# Binder contacts along a strand and helix of an OB-fold protein

The target was an OB-fold nucleic acid binding domain-containing protein from Enterobacteriaceae, possibly a single domain of it. Its site comprised an exposed strand, the following loop and an adjacent short helix. The binder was a 78-residue minibinder. All structures and binding effects described here were computed, and none was measured.

Target sequence: RYEDRTQLYKIGDLLPAIYATVEGEVLNCNISFGGRRMMTCQISDGTGILTMRFFNFNAAMKNSLATGRRVTAYGEIKRGNHGAEIIH

Starting binder: DNKYEANFDQRDYPVKIKDNIYYGVATLKVTRIKDGKKTTLHLLLFLNEDGDVLRFFAEGEDKEFTKEIVEDLKIFLQ

Backbone model:
Amino acid sequence: RYEDRTQLYKIGDLLPAIYATVEGEVLNCNISFGGRRMMTCQISDGTGILTMRFFNFNAAMKNSLATGRRVTAYGEIKRGNHGAEIIH
Amino acid sequence: DNKYEANFDQRDYPVKIKDNIYYGVATLKVTRIKDGKKTTLHLLLFLNEDGDVLRFFAEGEDKEFTKEIVEDLKIFLQ
């Protein structure tokens, strides 16, 4: 039986140091400014919460991550202070 | 280090004004990192079709704190 290695991971199954594609709904977006600008967005698929952290982004990318939007994200999973994260 | 953290609540805003200019509204719940002082700002944003912020206006109860925040927010939104 062929296992589909390109299938989406559940956020609750993520482990650090793997590359994964996940799909979820944006729960919130937070920004830090007055220095090195940063944006974080939390997404959930019902099994966990993944943080997407951005240091390099434009306004269009920020607008695409509005609360309630369904997004697909790919990257290396890291352990952050708030659980699993992908840094862009 | 950064000076401010904020929850940025911006919903989809499809309102075309003219000549590929759009507007949107956002609410920022801002915390100044050094001392935890908080305020809420209401933004009116003017955007091009690519989503770049062309101009914004900010309103908050604490006018002096709002002015302070806006100086750094201009840089962030560029």

Initially, binder residues K3, Y4, A6 and F8 paired through their backbones with target F33, I31 and C29. The binder's helix covered target F33 with I69, D72, L73 and F76. Every swap below was made in the binder and judged against the working design, the best obtained up to that point.

## The paired strand and its surroundings

The first design combined Y4K with D50H. Y4 had rested against target F33, while D50 had no stable contact. The predicted interaction suffered severely, and no reliable complex emerged. Losing an aromatic partner for F33 was a plausible cause, although the swaps were not separated.

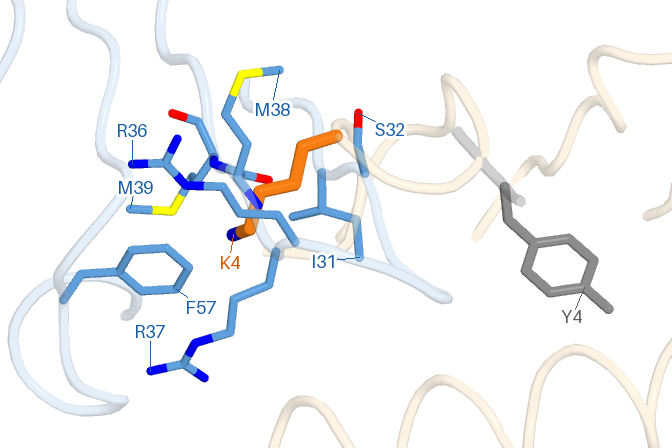
Y4K overlaid on the earlier pose near target I31, S32 and R37, with the old side chain gray, the new one orange and target residues blue. Each close-up shows one of several predicted models, with close polar atoms joined by dashes; the description keeps to bonds found in a majority of the models.

Next came F8I, D12P, E61K and L77F. Of the old residues, only F8 had engaged the target, at C29 and I31. Predicted affinity improved, and this became the working design. I8 kept the backbone bond and lay against target C29 and F57, F77 also reached F57, and binder Y13 met target R69. P12 made only glancing contact, and K61 none. Strand-favoring isoleucine and better burial of F57 may have helped, but no swap could be credited alone.

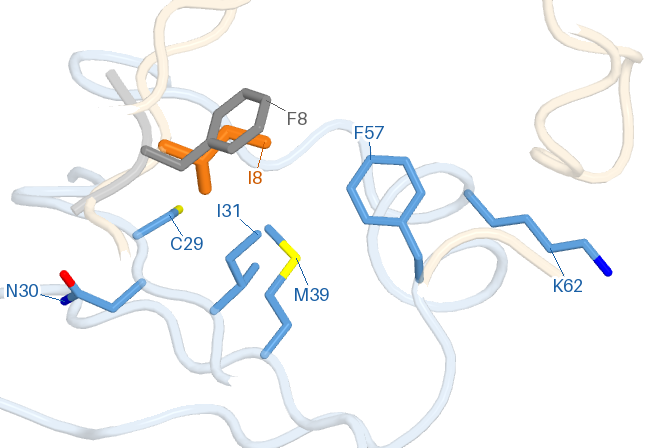
F8I beside target C29, I31 and F57.

Y4P, D50G and Q78S replaced residues that touched target F33, K62 and R37, respectively. Introducing them was predicted to lower binding sharply, leaving no trustworthy pose. Proline lacks the amide hydrogen used in strand pairing, making Y4P the likeliest cause.

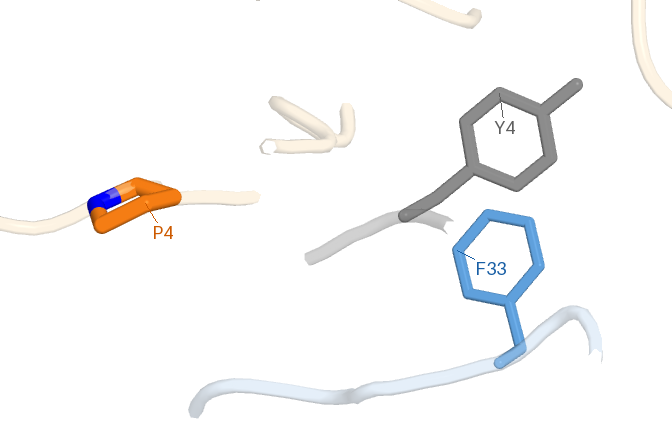
Y4P overlaid on the earlier pose beside target F33.

D9E, R11H, L28F and F76L followed. D9 and R11 had grazed target T67 and A66, L28 had touched I31, and F76 had spanned I31, F33, R37 and F57. With these swaps, the binder was expected to be much weaker. L76 no longer reached F57, F28 left I31, and binder N7 and I8 lost their bonds to target C29. A less filled hydrophobic patch and frayed strand pairing could both have contributed.

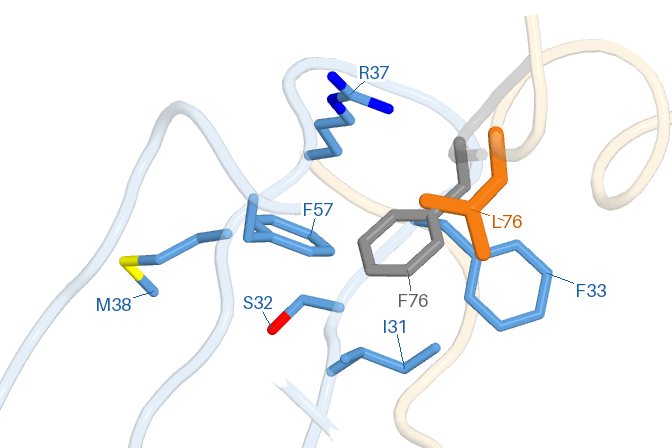
F76L among target I31, F33, R37 and F57.

## The edges of the site

Q78R altered the terminal residue, which had a backbone-mediated hydrogen bond to target R37. The modelled interaction was essentially unaffected, and the swap was not kept. R78 retained the bond, suggesting that the side chain mattered little.

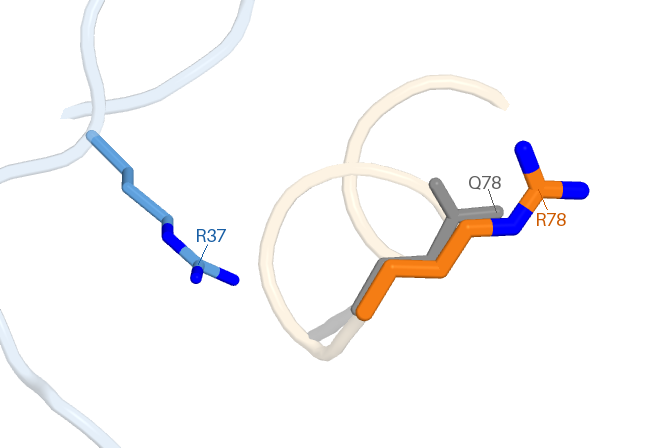
Q78R beside target R37.

E5D was paired with Y13M. E5 had brushed target I31 and S32, whereas Y13 had lain against target R69 and hydrogen-bonded to it. Computed affinity was greatly reduced, and the binder could not be placed reliably. Methionine offers neither tyrosine's ring nor its hydroxyl, and aspartate suits strands poorly, so either swap could have been responsible.

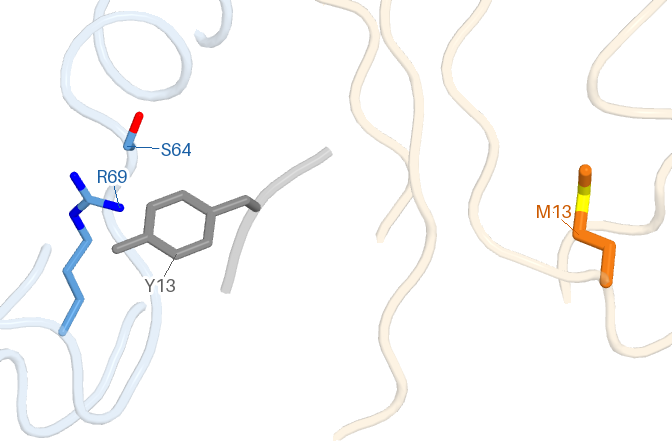
Y13M overlaid on the earlier pose near target S64 and R69.

E5I then accompanied D72T, at a helix position touching target F33 and G34. Introducing the pair was predicted to lower binding. I5 remained peripheral, T72 lost G34, and binder Q78 lost its bond to target R37. Threonine's branching may have disturbed the helix, though a cost from replacing E5 remained possible.

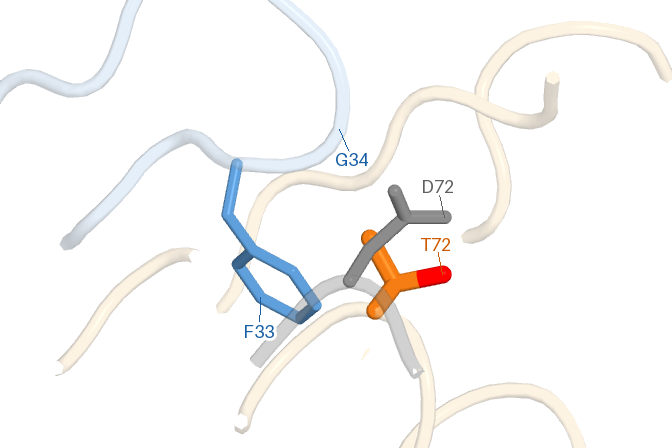
D72T beside target F33 and G34.

## Around the target helix

L47F enlarged a strand residue that touched target M61. The binder was predicted to become tighter, and the swap was carried forward. F47 still met M61, and binder N2 gained a hydrogen bond to target S32. The ring perhaps filled the space beside the methionine better, although the contacts alone did not establish this.

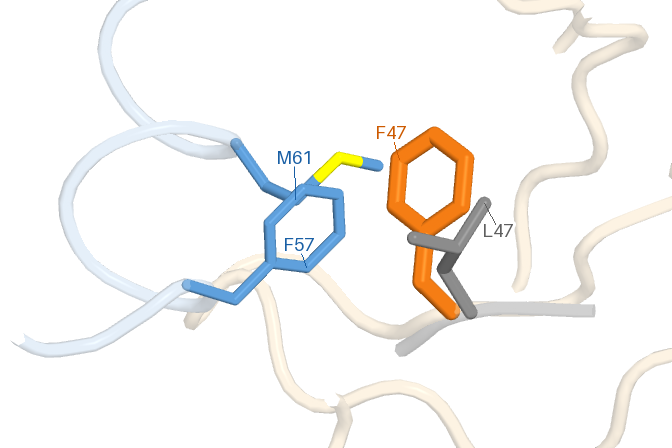
L47F near target F57 and M61.

The next design carried Q10M, D19E and V25R. Q10 had skimmed target F57, M61, L65 and A66, while the others had no lasting contact. The predicted interaction benefited, and all were retained. M10 settled against target M61, although F47 lost that contact and N2 its bond to S32. A flexible nonpolar side chain plausibly suited this hydrophobic surface better than an amide, but indirect effects of E19 and R25, both away from the target, could not be excluded.

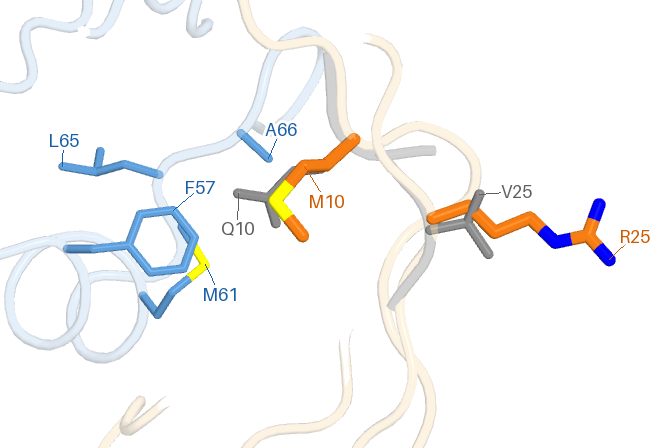
Q10M and V25R, shown with target F57, M61, L65 and A66.

F77N removed a ring that lay against target F57. Predicted affinity was about unchanged, and the working design kept F77. N77 made no persistent contact, and contacts elsewhere shifted in both directions. The ring thus appeared dispensable in this background.

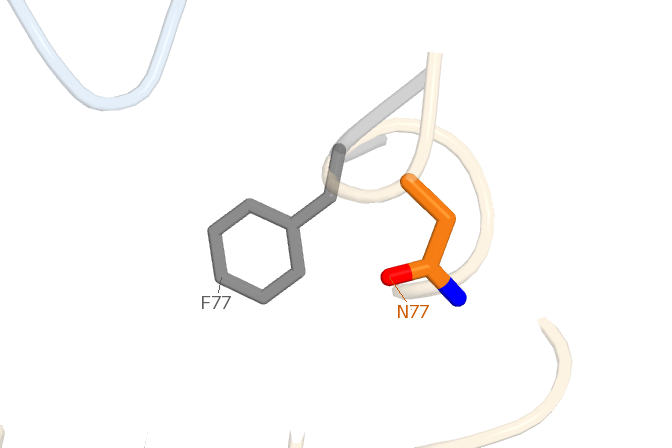
F77N, with the old binder overlaid on the new pose and no target residue close enough to draw.

Y4H and D72K revisited the residues flanking target F33, with D72 also touching G34. Introducing them was predicted to leave binding intact, and neither was adopted. Both new residues preserved the old contacts. Histidine's tolerance suggested that a flat ring sufficed at position 4, while position 72 apparently did not require a negative charge.

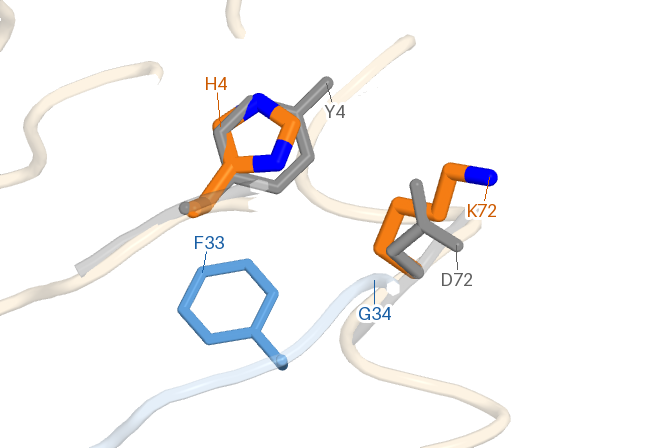
Y4H and D72K beside target F33 and G34.

D50Y and G51W changed a loop that had only skirted target N58 and K62, with G51 also near F57 and M61. The resulting binder was expected to be tighter and became the working design. W51 lay across target N58, M61 and K62, while Y50 stayed marginal. Binder Y13 also gained target M61 and S64, and I8 regained F57. The broad indole probably covered helix surface that glycine had left exposed, though it was not tested alone.

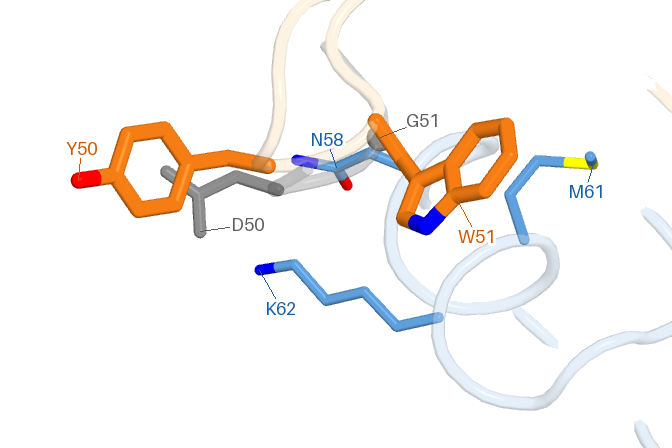
G51W and D50Y beside target N58, M61 and K62.

Y50D and W51G reversed those swaps, together with D9N and D52N. Besides the loop contacts just described, D9 had grazed target T67 and D52 had hydrogen-bonded to target N58. The modelled interaction suffered. N9 gained a bond to T67, but G51 made only faint contacts and N52 lost the bond to N58. This supported a role for tryptophan without isolating it.

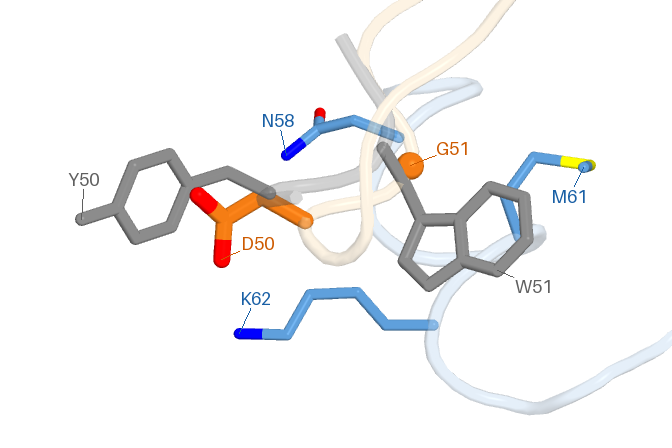
W51G and Y50D near target N58, M61 and K62.

V53W replaced a small residue touching target F57. Computed affinity was reduced. W53 found no stable contact, and although binder W51 and L54 reached F57, Y13 and P14 lost target M61. The indole was probably too bulky here and displaced its neighbors.

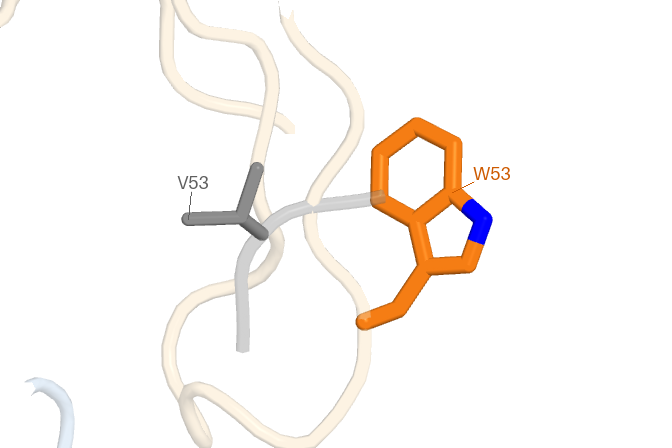
V53W, with the old binder overlaid on the new pose and no target residue within drawing range.

## The target loop and the wider interface

N2E changed a residue that touched target S32, F33 and G35 and hydrogen-bonded to the backbone of G35 and R36. Introducing it was predicted to leave binding about the same, and it was not kept. E2 retained only S32, suggesting that these terminal contacts contributed little, or that attraction to nearby target arginines compensated.

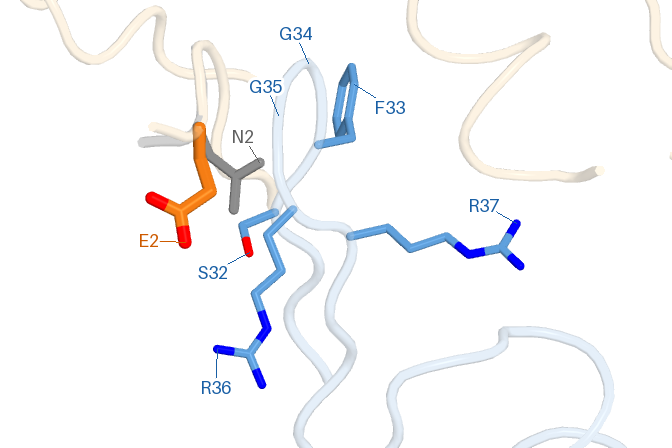
N2E near target S32, F33, G35 and R36.

N7R, W51Y and L73F were made together. N7 had bonded to the backbone of target C29, W51 had covered N58, M61 and K62, and L73 had touched F33. The binder was predicted to become much weaker. R7 shifted to target N28 and N30, F73 added I31, and Y51 lost N58. Binder Y13 and R11 also lost contacts on and beyond the target helix. Reduced coverage or crowding by F73 might have explained the decline.

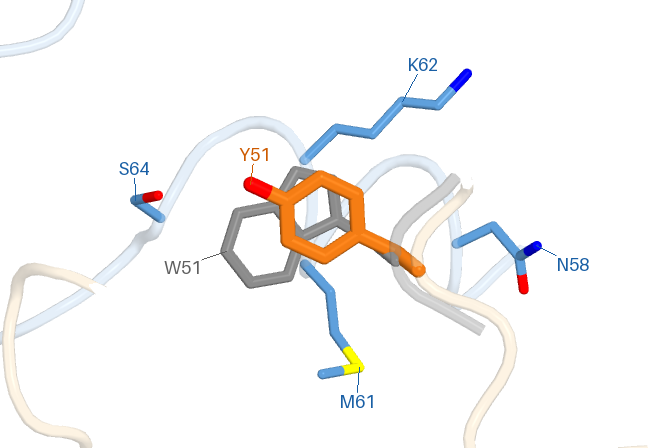
W51Y beside target N58, M61, K62 and S64.

## The interface as a whole

The best design carried F8I, Q10M, D12P, D19E, V25R, L47F, D50Y, G51W, E61K and L77F. It was predicted to bind far better than the start, with a confidently modelled interface.

Final binder: DNKYEANIDMRPYPVKIKENIYYGRATLKVTRIKDGKKTTLHLLLFFNEYWDVLRFFAEGKDKEFTKEIVEDLKIFFQ

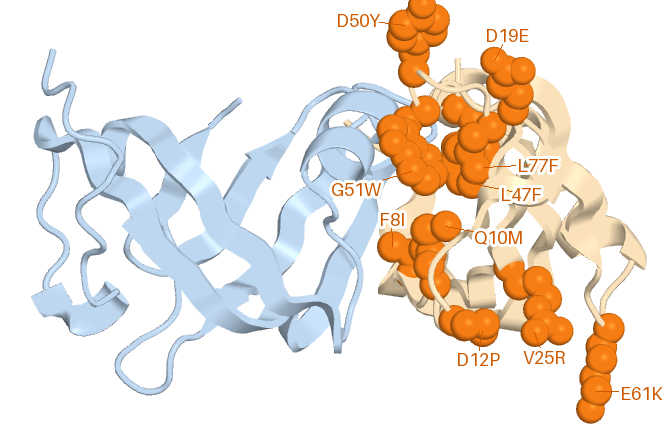
The final complex, with the target pale blue, the binder pale orange and side chains differing from the start as orange spheres.

The predictions favored an intact binder strand paired with target C29, I31 and F33, with a ring at position 4 and isoleucine at 8. They also favored nonpolar coverage of target F33, F57 and M61: leucine at 73, phenylalanine at 76 and 47, methionine at 10, tryptophan at 51 and compact valine at 53. Binder Y13 beside target R69 and D52 beside target N58 appeared worth preserving, whereas positions 2, 77 and 78 tolerated the single swaps tried.

The clearest change to avoid was bulk at 53. Evidence from combined swaps also argued against lysine or proline at 4, replacing E5 or Y13, threonine at 72, and smaller side chains at 51 or 76.